User: My target is a site-specific integrase from Lactococcus laudensis: MYDWDEIVAEFNIEMQIKGFSEKTIQNYYYKLKKSKMFFESQGIKYIDTITKQDIKKYILFLREEGAQAIYIKGTSNNYQLIHLKMKLEKNTEN
The starting minibinder is: NELAEALRIAERIWRSYQEREAAIEQIEDERERRRESRKNLRELLRSLAVASESVNRYVKEEAAQ

Here is the predicted structure of the unmutated complex.
């Protein structure tokens, strides 16, 4: 049973040793924090208990989140965003 | 199909993680096996972070059509 925060801390140290920029390390950290929040919301406490289905749900969450962000920012793309939403809703029923 | 692309990303991440884990399970030394398992989890985290960028790119491209 491996804790999310421990593995993320090890990842961060590994990037520092490899000489990645602080900006790059920070960018990865924010992305990993988002994934942690999602998996915890699904009841996943330990990173090594993640299943294939959990990963699929996460990727679909990212698509839905991105589509909503585009909808908020752009009215000129309203038709395209509605079309994307319909495709996402159709496929998640499968 | 854009959903098929997303599911393909998830399948690739899972398969890579499981293939590495299967090889790690054959390591006899417990300390080495644990070290390799933690390394594999770091690779999983990297794949999830990279997937965030790939998914965002596909969503933006579809919205622009």
How does it sit on the target?

Reply: Every structure and binding effect here is computed rather than measured. The binder's first helix lies along target residues Lys52, Ile55, Lys56 and Leu60. On its second helix, Leu41 and Leu45 meet a hydrophobic patch around the target's Ile7 and Ile47, while Arg38 and Arg42 pair with target glutamates. That helix continues past the target's Lys31 to Arg63 and Ile70.

User: p.Leu3Asp with p.Leu7Glu: good idea or bad idea for binding?

Reply: Good idea; predicted affinity rises. These first-helix leucines rest against the target's Leu60 and Lys56. In their place, Asp3 forms a salt bridge with target Lys56, and Glu7 with Lys52 and Lys56. Acidic side chains probably suit this basic stretch. This variant becomes the parent sequence, the base for further substitutions.

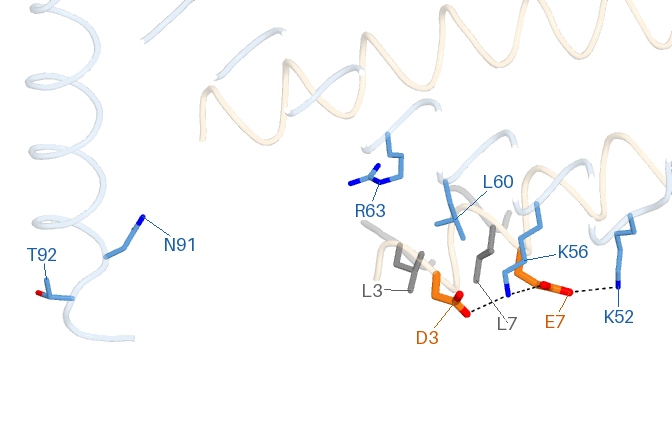
p.Leu3Asp and p.Leu7Glu, with old side chains gray, new ones orange, and target residues including Lys52, Lys56 and Leu60 blue. Each close-up shows one of several predicted models, with close polar atoms joined by dashes; the text counts only contacts that most of the models share.

User: Is binding gained or reduced with p.Leu45His and p.Leu48Tyr?

Reply: Sharply reduced, in the prediction. In the parent sequence, Leu45 nestles among the target's Trp4, Ile7, Val8, Leu32 and Ile47, and Leu48 meets target Tyr58. The variant cannot be placed reliably, so its contacts are unknown, though polar histidine plausibly suits that greasy pocket poorly.

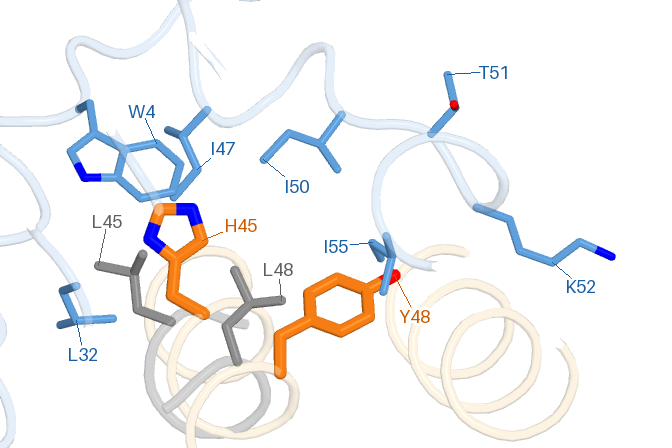
p.Leu45His and p.Leu48Tyr laid onto the earlier design's pose, near target Trp4, Leu32, Ile47 and Ile55.

User: Say whether p.Ser52Val hurts or helps binding.

Reply: It is predicted to help. Serine at this second-helix position contacts the target's Leu62; valine keeps that and also reaches Lys31, although binder Leu48 loses its hold on target Tyr58. Valine's methyl groups probably match the leucine and the lysine's hydrocarbon stem better than a hydroxyl does. Val52 joins the parent sequence.

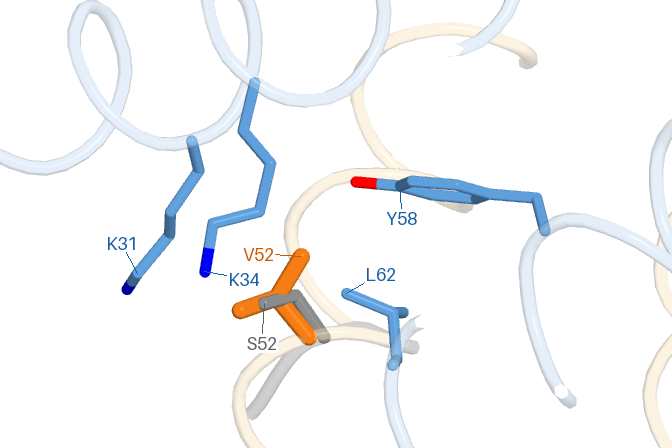
p.Ser52Val among target Lys31, Lys34, Tyr58 and Leu62.

User: How do p.Ser37Gly, p.Leu44Phe, p.Leu45Ser and p.Val59Phe alter recognition of the target?

Reply: Modelled recognition worsens greatly. Binder Phe44 settles against the target's Ile47, Ile50 and Ile55, but Ser45 only grazes the pocket that leucine fills. Gly37 loses a faint contact with target Tyr2, and Phe59 keeps target Arg63 but loses Gly66. The emptied pocket is a likely cause, though it isn't tested alone.

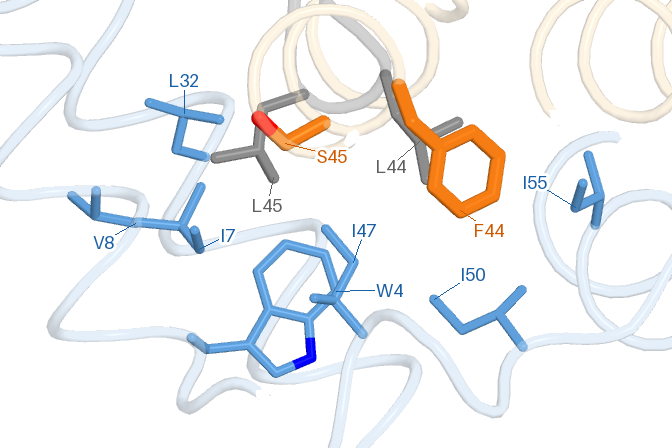
p.Leu45Ser and p.Leu44Phe with target Trp4, Ile7, Leu32, Ile47, Ile50 and Ile55.

User: I'm deciding whether to order the variant with p.Ser37Thr and p.Leu48Val. Does it bind better or worse than the parent sequence?

Reply: Far worse, by prediction. Thr37 sits more firmly on target Tyr2, and Val48 trades leucine's light, scattered contacts for target Tyr58. Elsewhere, binder Trp14, Arg42 and Val52 lose packing against target Ile55, Glu14 and Lys31, respectively. Both new residues are beta-branched, which may strain the helix.

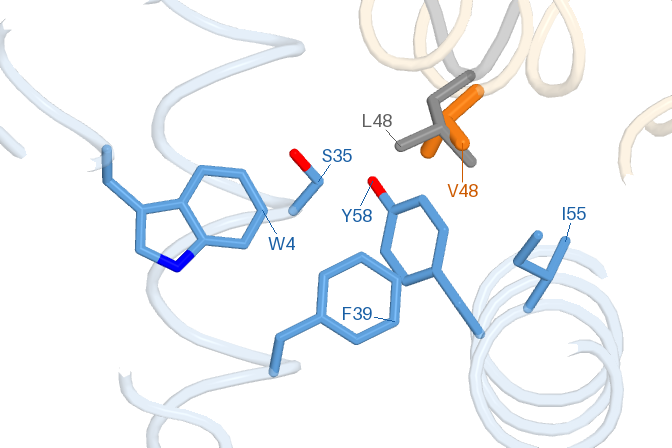
p.Leu48Val beside target Trp4, Ser35, Phe39, Ile55 and Tyr58.

User: Does the binder bind better with p.Leu41Ile and p.Leu45Phe?

Reply: No, computed binding is much worse. Ile41 keeps the same partners as leucine. Phe45 still meets the target's Trp4, Leu32 and Ile47 but loses Ile7 and Val8, suggesting that a flat ring fits this pocket less well despite being hydrophobic.

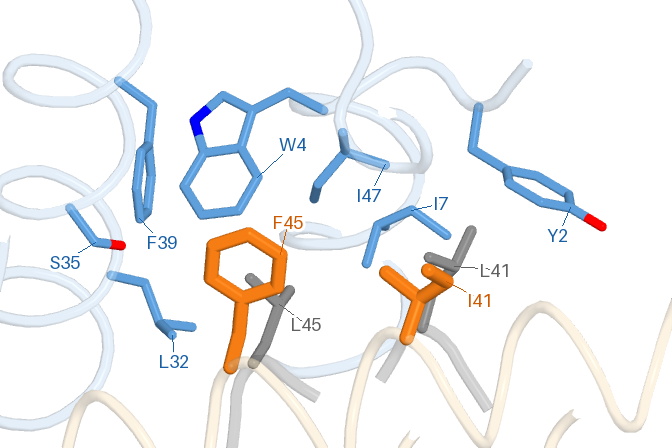
p.Leu41Ile and p.Leu45Phe with target Tyr2, Trp4, Ile7, Leu32 and Ile47.

User: Is p.Trp14Tyr a good or bad idea?

Reply: Neither, really; predicted binding holds steady. Tyrosine preserves the first helix's contacts with target Thr51, Lys52 and Ile55 while giving up Ile50, so the smaller aromatic ring seems sufficient. The parent sequence keeps Trp14.

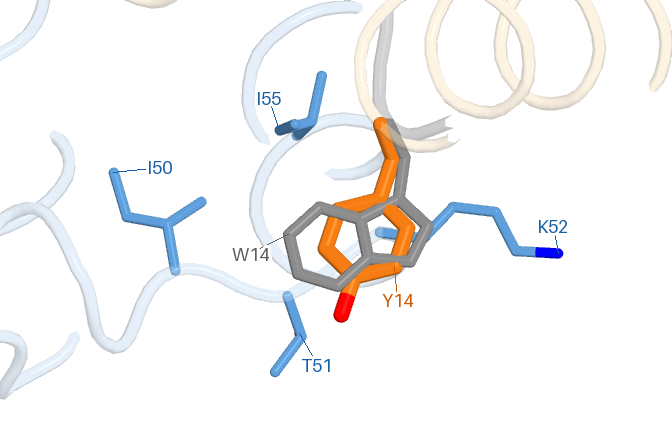
p.Trp14Tyr against target Ile50, Thr51, Lys52 and Ile55.

User: Is binding gained or reduced with p.Glu2Leu, p.Ala10Ile, p.Leu48Gln and p.Glu62Arg?

Reply: Greatly reduced, as modelled. Replacing binder Glu2 and Glu62 removes their salt bridges to target Arg63. Ile10 adds contact with target Ile59, and Gln48 hydrogen-bonds to target Ser35 beside Phe39 and Tyr58. Poorer charge pairing may outweigh those gains, as may the cost of putting an amide among aromatic rings.

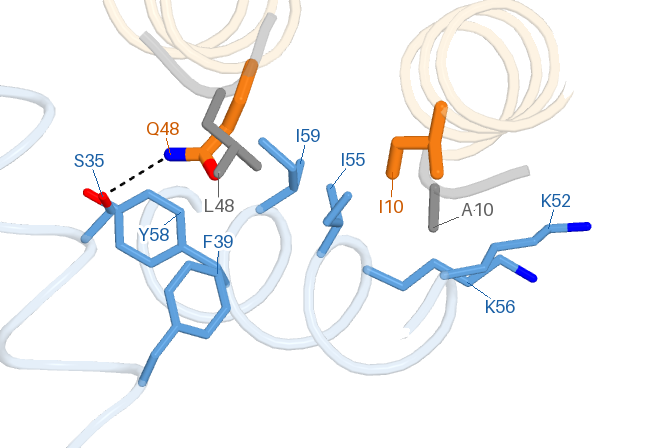
p.Ala10Ile and p.Leu48Gln with target Ser35, Phe39, Ile55, Tyr58 and Ile59.

User: Do p.Asn1Ser, p.Ser37Arg, p.Leu44Phe and p.Glu53Asp hurt or help?

Reply: Together they help predicted binding. Where Leu44 only brushes the target, Phe44 lies against its Ile47, Ile50 and Ile55. Arg37 makes fuller contact with target Tyr2, Asp53 retains the salt bridge to target Lys31, and position 1 stays off the interface. Better hydrophobic coverage is a plausible reason, although Phe44 also appears in the much poorer Ser45 variant and cannot take sole credit. All four enter the parent sequence.

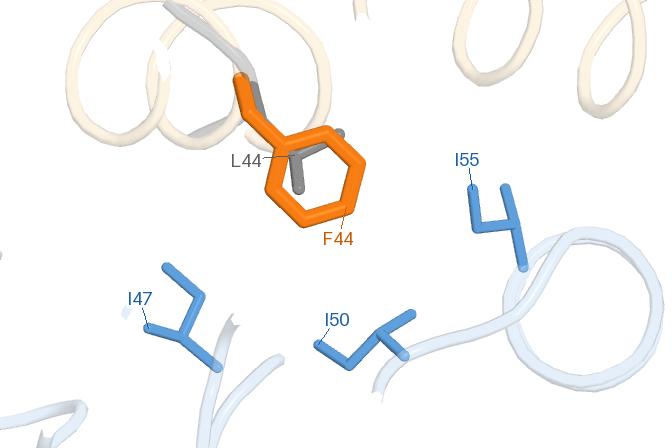
p.Leu44Phe beside target Ile47, Ile50 and Ile55.

User: How does recognition change with p.Glu5Asp, p.Phe44Tyr, p.Leu45Ile and p.Asp53Asn?

Reply: It is predicted to worsen a lot. Asp5 loses the salt bridge to target Arg63, as does binder Glu2, and Asn53 offers target Lys31 a hydrogen bond in place of a charge pair. Tyr44 adds a hydrogen bond to the backbone of target Ile50, and Ile45 adds target Phe11 to its pocket contacts. The lost salt bridges or isoleucine's different shape may outweigh these additions.

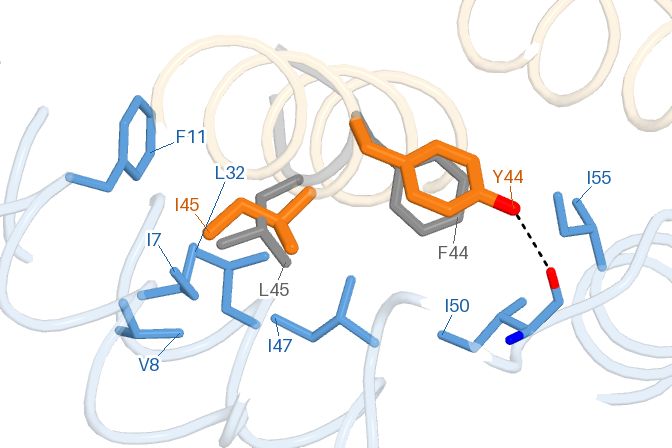
p.Phe44Tyr and p.Leu45Ile among target Ile7, Phe11, Leu32, Ile47 and Ile50.

User: If I order p.Ala10Phe with p.Glu11Lys, should I expect better or worse binding?

Reply: Worse; expected binding drops. Phe10 adds target Lys52 to alanine's contacts with Ile55 and Lys56. However, Glu11's salt bridge to that same Lys52 disappears, and Lys11 finds no lasting partner. A positive charge probably suits this basic surface poorly.

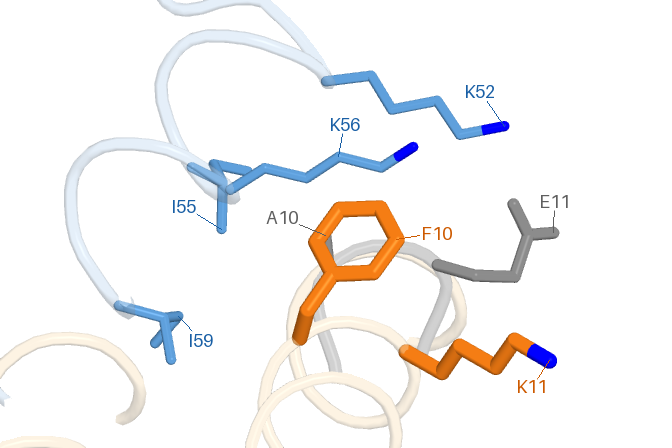
p.Ala10Phe and p.Glu11Lys facing target Lys52, Ile55, Lys56 and Ile59.

User: Does it bind better with p.Glu21Met and p.Val55Thr?

Reply: No, it is predicted to bind worse. Binder position 21 stays off the interface either way. Val55 touches the target's Ile59, Leu62 and Arg63, and threonine loses Ile59, perhaps because a hydroxyl replaces a methyl in nonpolar surroundings. Binder Arg37 and Arg38 also lose packing against target Tyr2.

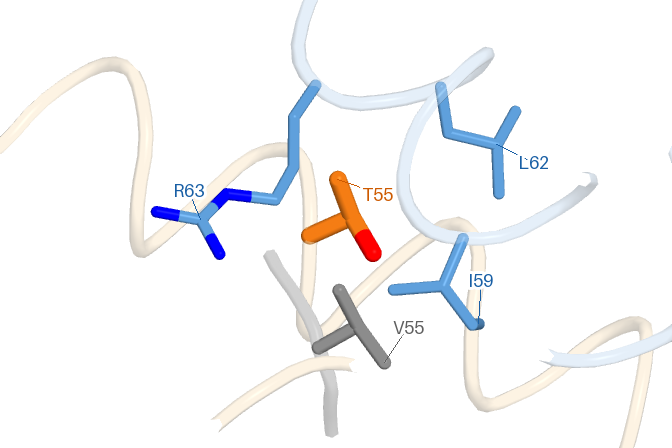
p.Val55Thr next to target Ile59, Leu62 and Arg63.

User: What about p.Glu2Asn, p.Glu11Asp, p.Ala51Gly and p.Ala63Ser: good idea or bad?

Reply: Bad idea; computed binding falls steeply. Asn2 replaces a salt bridge to target Arg63 with a hydrogen bond, while Asp11 stays paired with target Lys52. Gly51 loses a slight contact with target Ile59, and Ser63 lets go of target Ile70. These losses may add up, and glycine could also loosen the second helix.

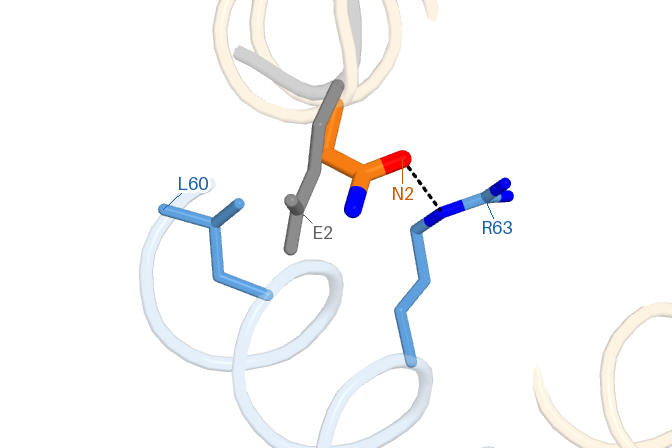
p.Glu2Asn near target Leu60 and Arg63.

User: With p.Phe44Leu and p.Leu45Gly, is binding gained or reduced?

Reply: Reduced, according to the prediction. Leu44 only skims target Ile47 and Ile55, which phenylalanine covers, and Gly45 leaves the pocket vacant apart from a trace of contact with target Leu32. Both changes probably leave less hydrophobic surface buried.

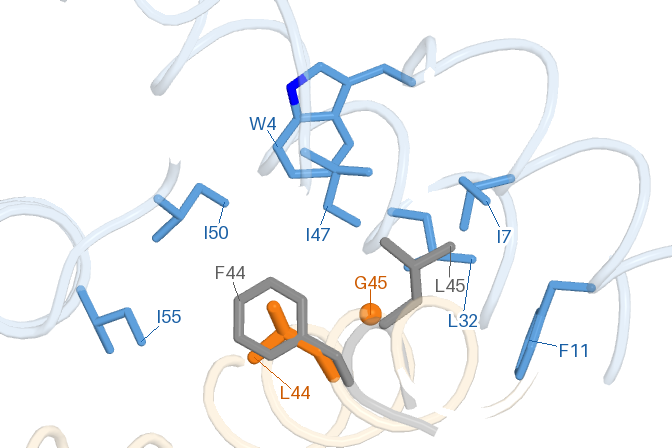
p.Phe44Leu and p.Leu45Gly with target Trp4, Leu32, Ile47, Ile50 and Ile55.

User: Tell me whether p.Glu2Met, p.Leu48Trp, p.Ala49Gln and p.Val52Glu hurt or help.

Reply: They hurt modelled binding badly. Trp48 reaches beyond target Trp4 to Phe39, Ile50, Ile55 and Tyr58, but Met2 cannot form the salt bridge to target Arg63, and Gln49 loses target Leu32. Glu52 pairs with target Lys34 yet sits near the like-charged Glu65. Crowding and charge repulsion may both contribute.

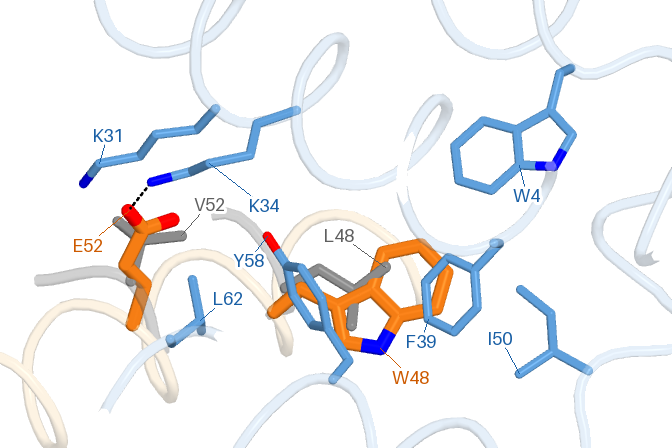
p.Leu48Trp and p.Val52Glu among target Trp4, Lys31, Lys34, Phe39, Tyr58 and Leu62.

User: How does p.Lys60Asp alter recognition?

Reply: Predicted recognition worsens. Near the end of the binder's second helix, lysine and aspartate alike only graze target Ile70, so the contacts don't explain the drop.

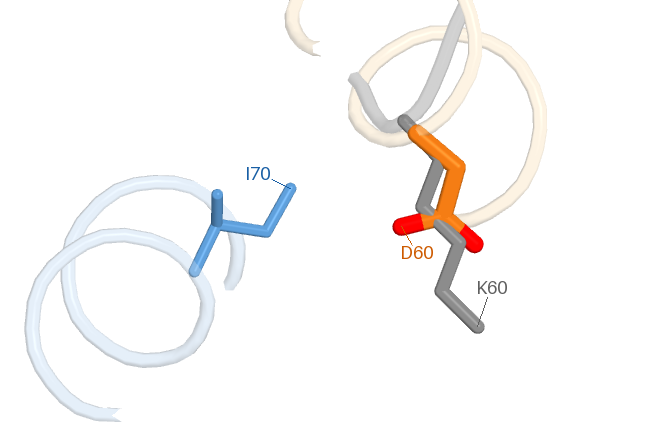
p.Lys60Asp near target Ile70.

User: Which design comes out best overall?

Reply: This one, predicted to bind far better than the starting design: SEDAEAERIAERIWRSYQEREAAIEQIEDERERRRERRKNLREFLRSLAVAVDSVNRYVKEEAAQ
It carries p.Asn1Ser, p.Leu3Asp, p.Leu7Glu, p.Ser37Arg, p.Leu44Phe, p.Ser52Val and p.Glu53Asp, and its interface is modelled with confidence.

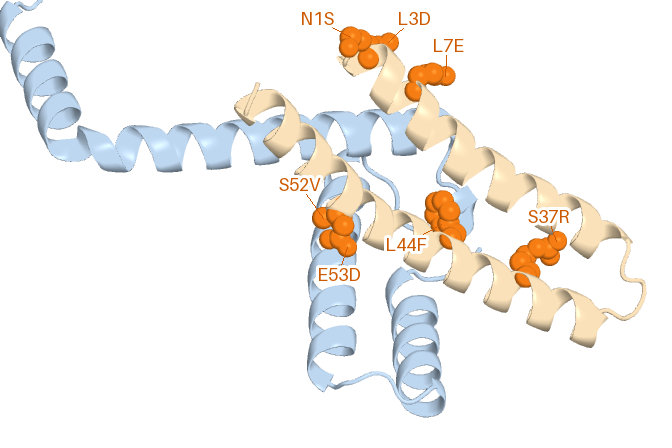
The final complex, with the target pale blue, the binder pale orange and side chains that differ from the start as orange spheres.

User: So what does this target want from a binder?

Reply: The predictions favor a hydrophobic face on the binder's second helix: Leu41, Phe44 over the target's isoleucines, Leu45 in the pocket by target Trp4, then Leu48, a small Ala49, and valines at 52 and 55. Among the gains, only Val52 is isolated as a single substitution. On the first helix, either tryptophan or tyrosine serves at 14.

Around that core they favor complementary charges. Acidic binder residues at 3, 7 and 11 face target Lys52 and Lys56, those at 2, 5 and 62 pair with target Arg63, and the one at 53 meets target Lys31. Binder Arg38 and Arg42 answer the target's Glu6, Glu10 and Glu14.

They argue against removing those acidic charges, making the valines polar or putting aspartate at 60. Every variant replacing Leu45 or Leu48 also has weaker predicted binding, even when it adds contacts. Those substitutions always come with others, but keeping both leucines is the safer choice.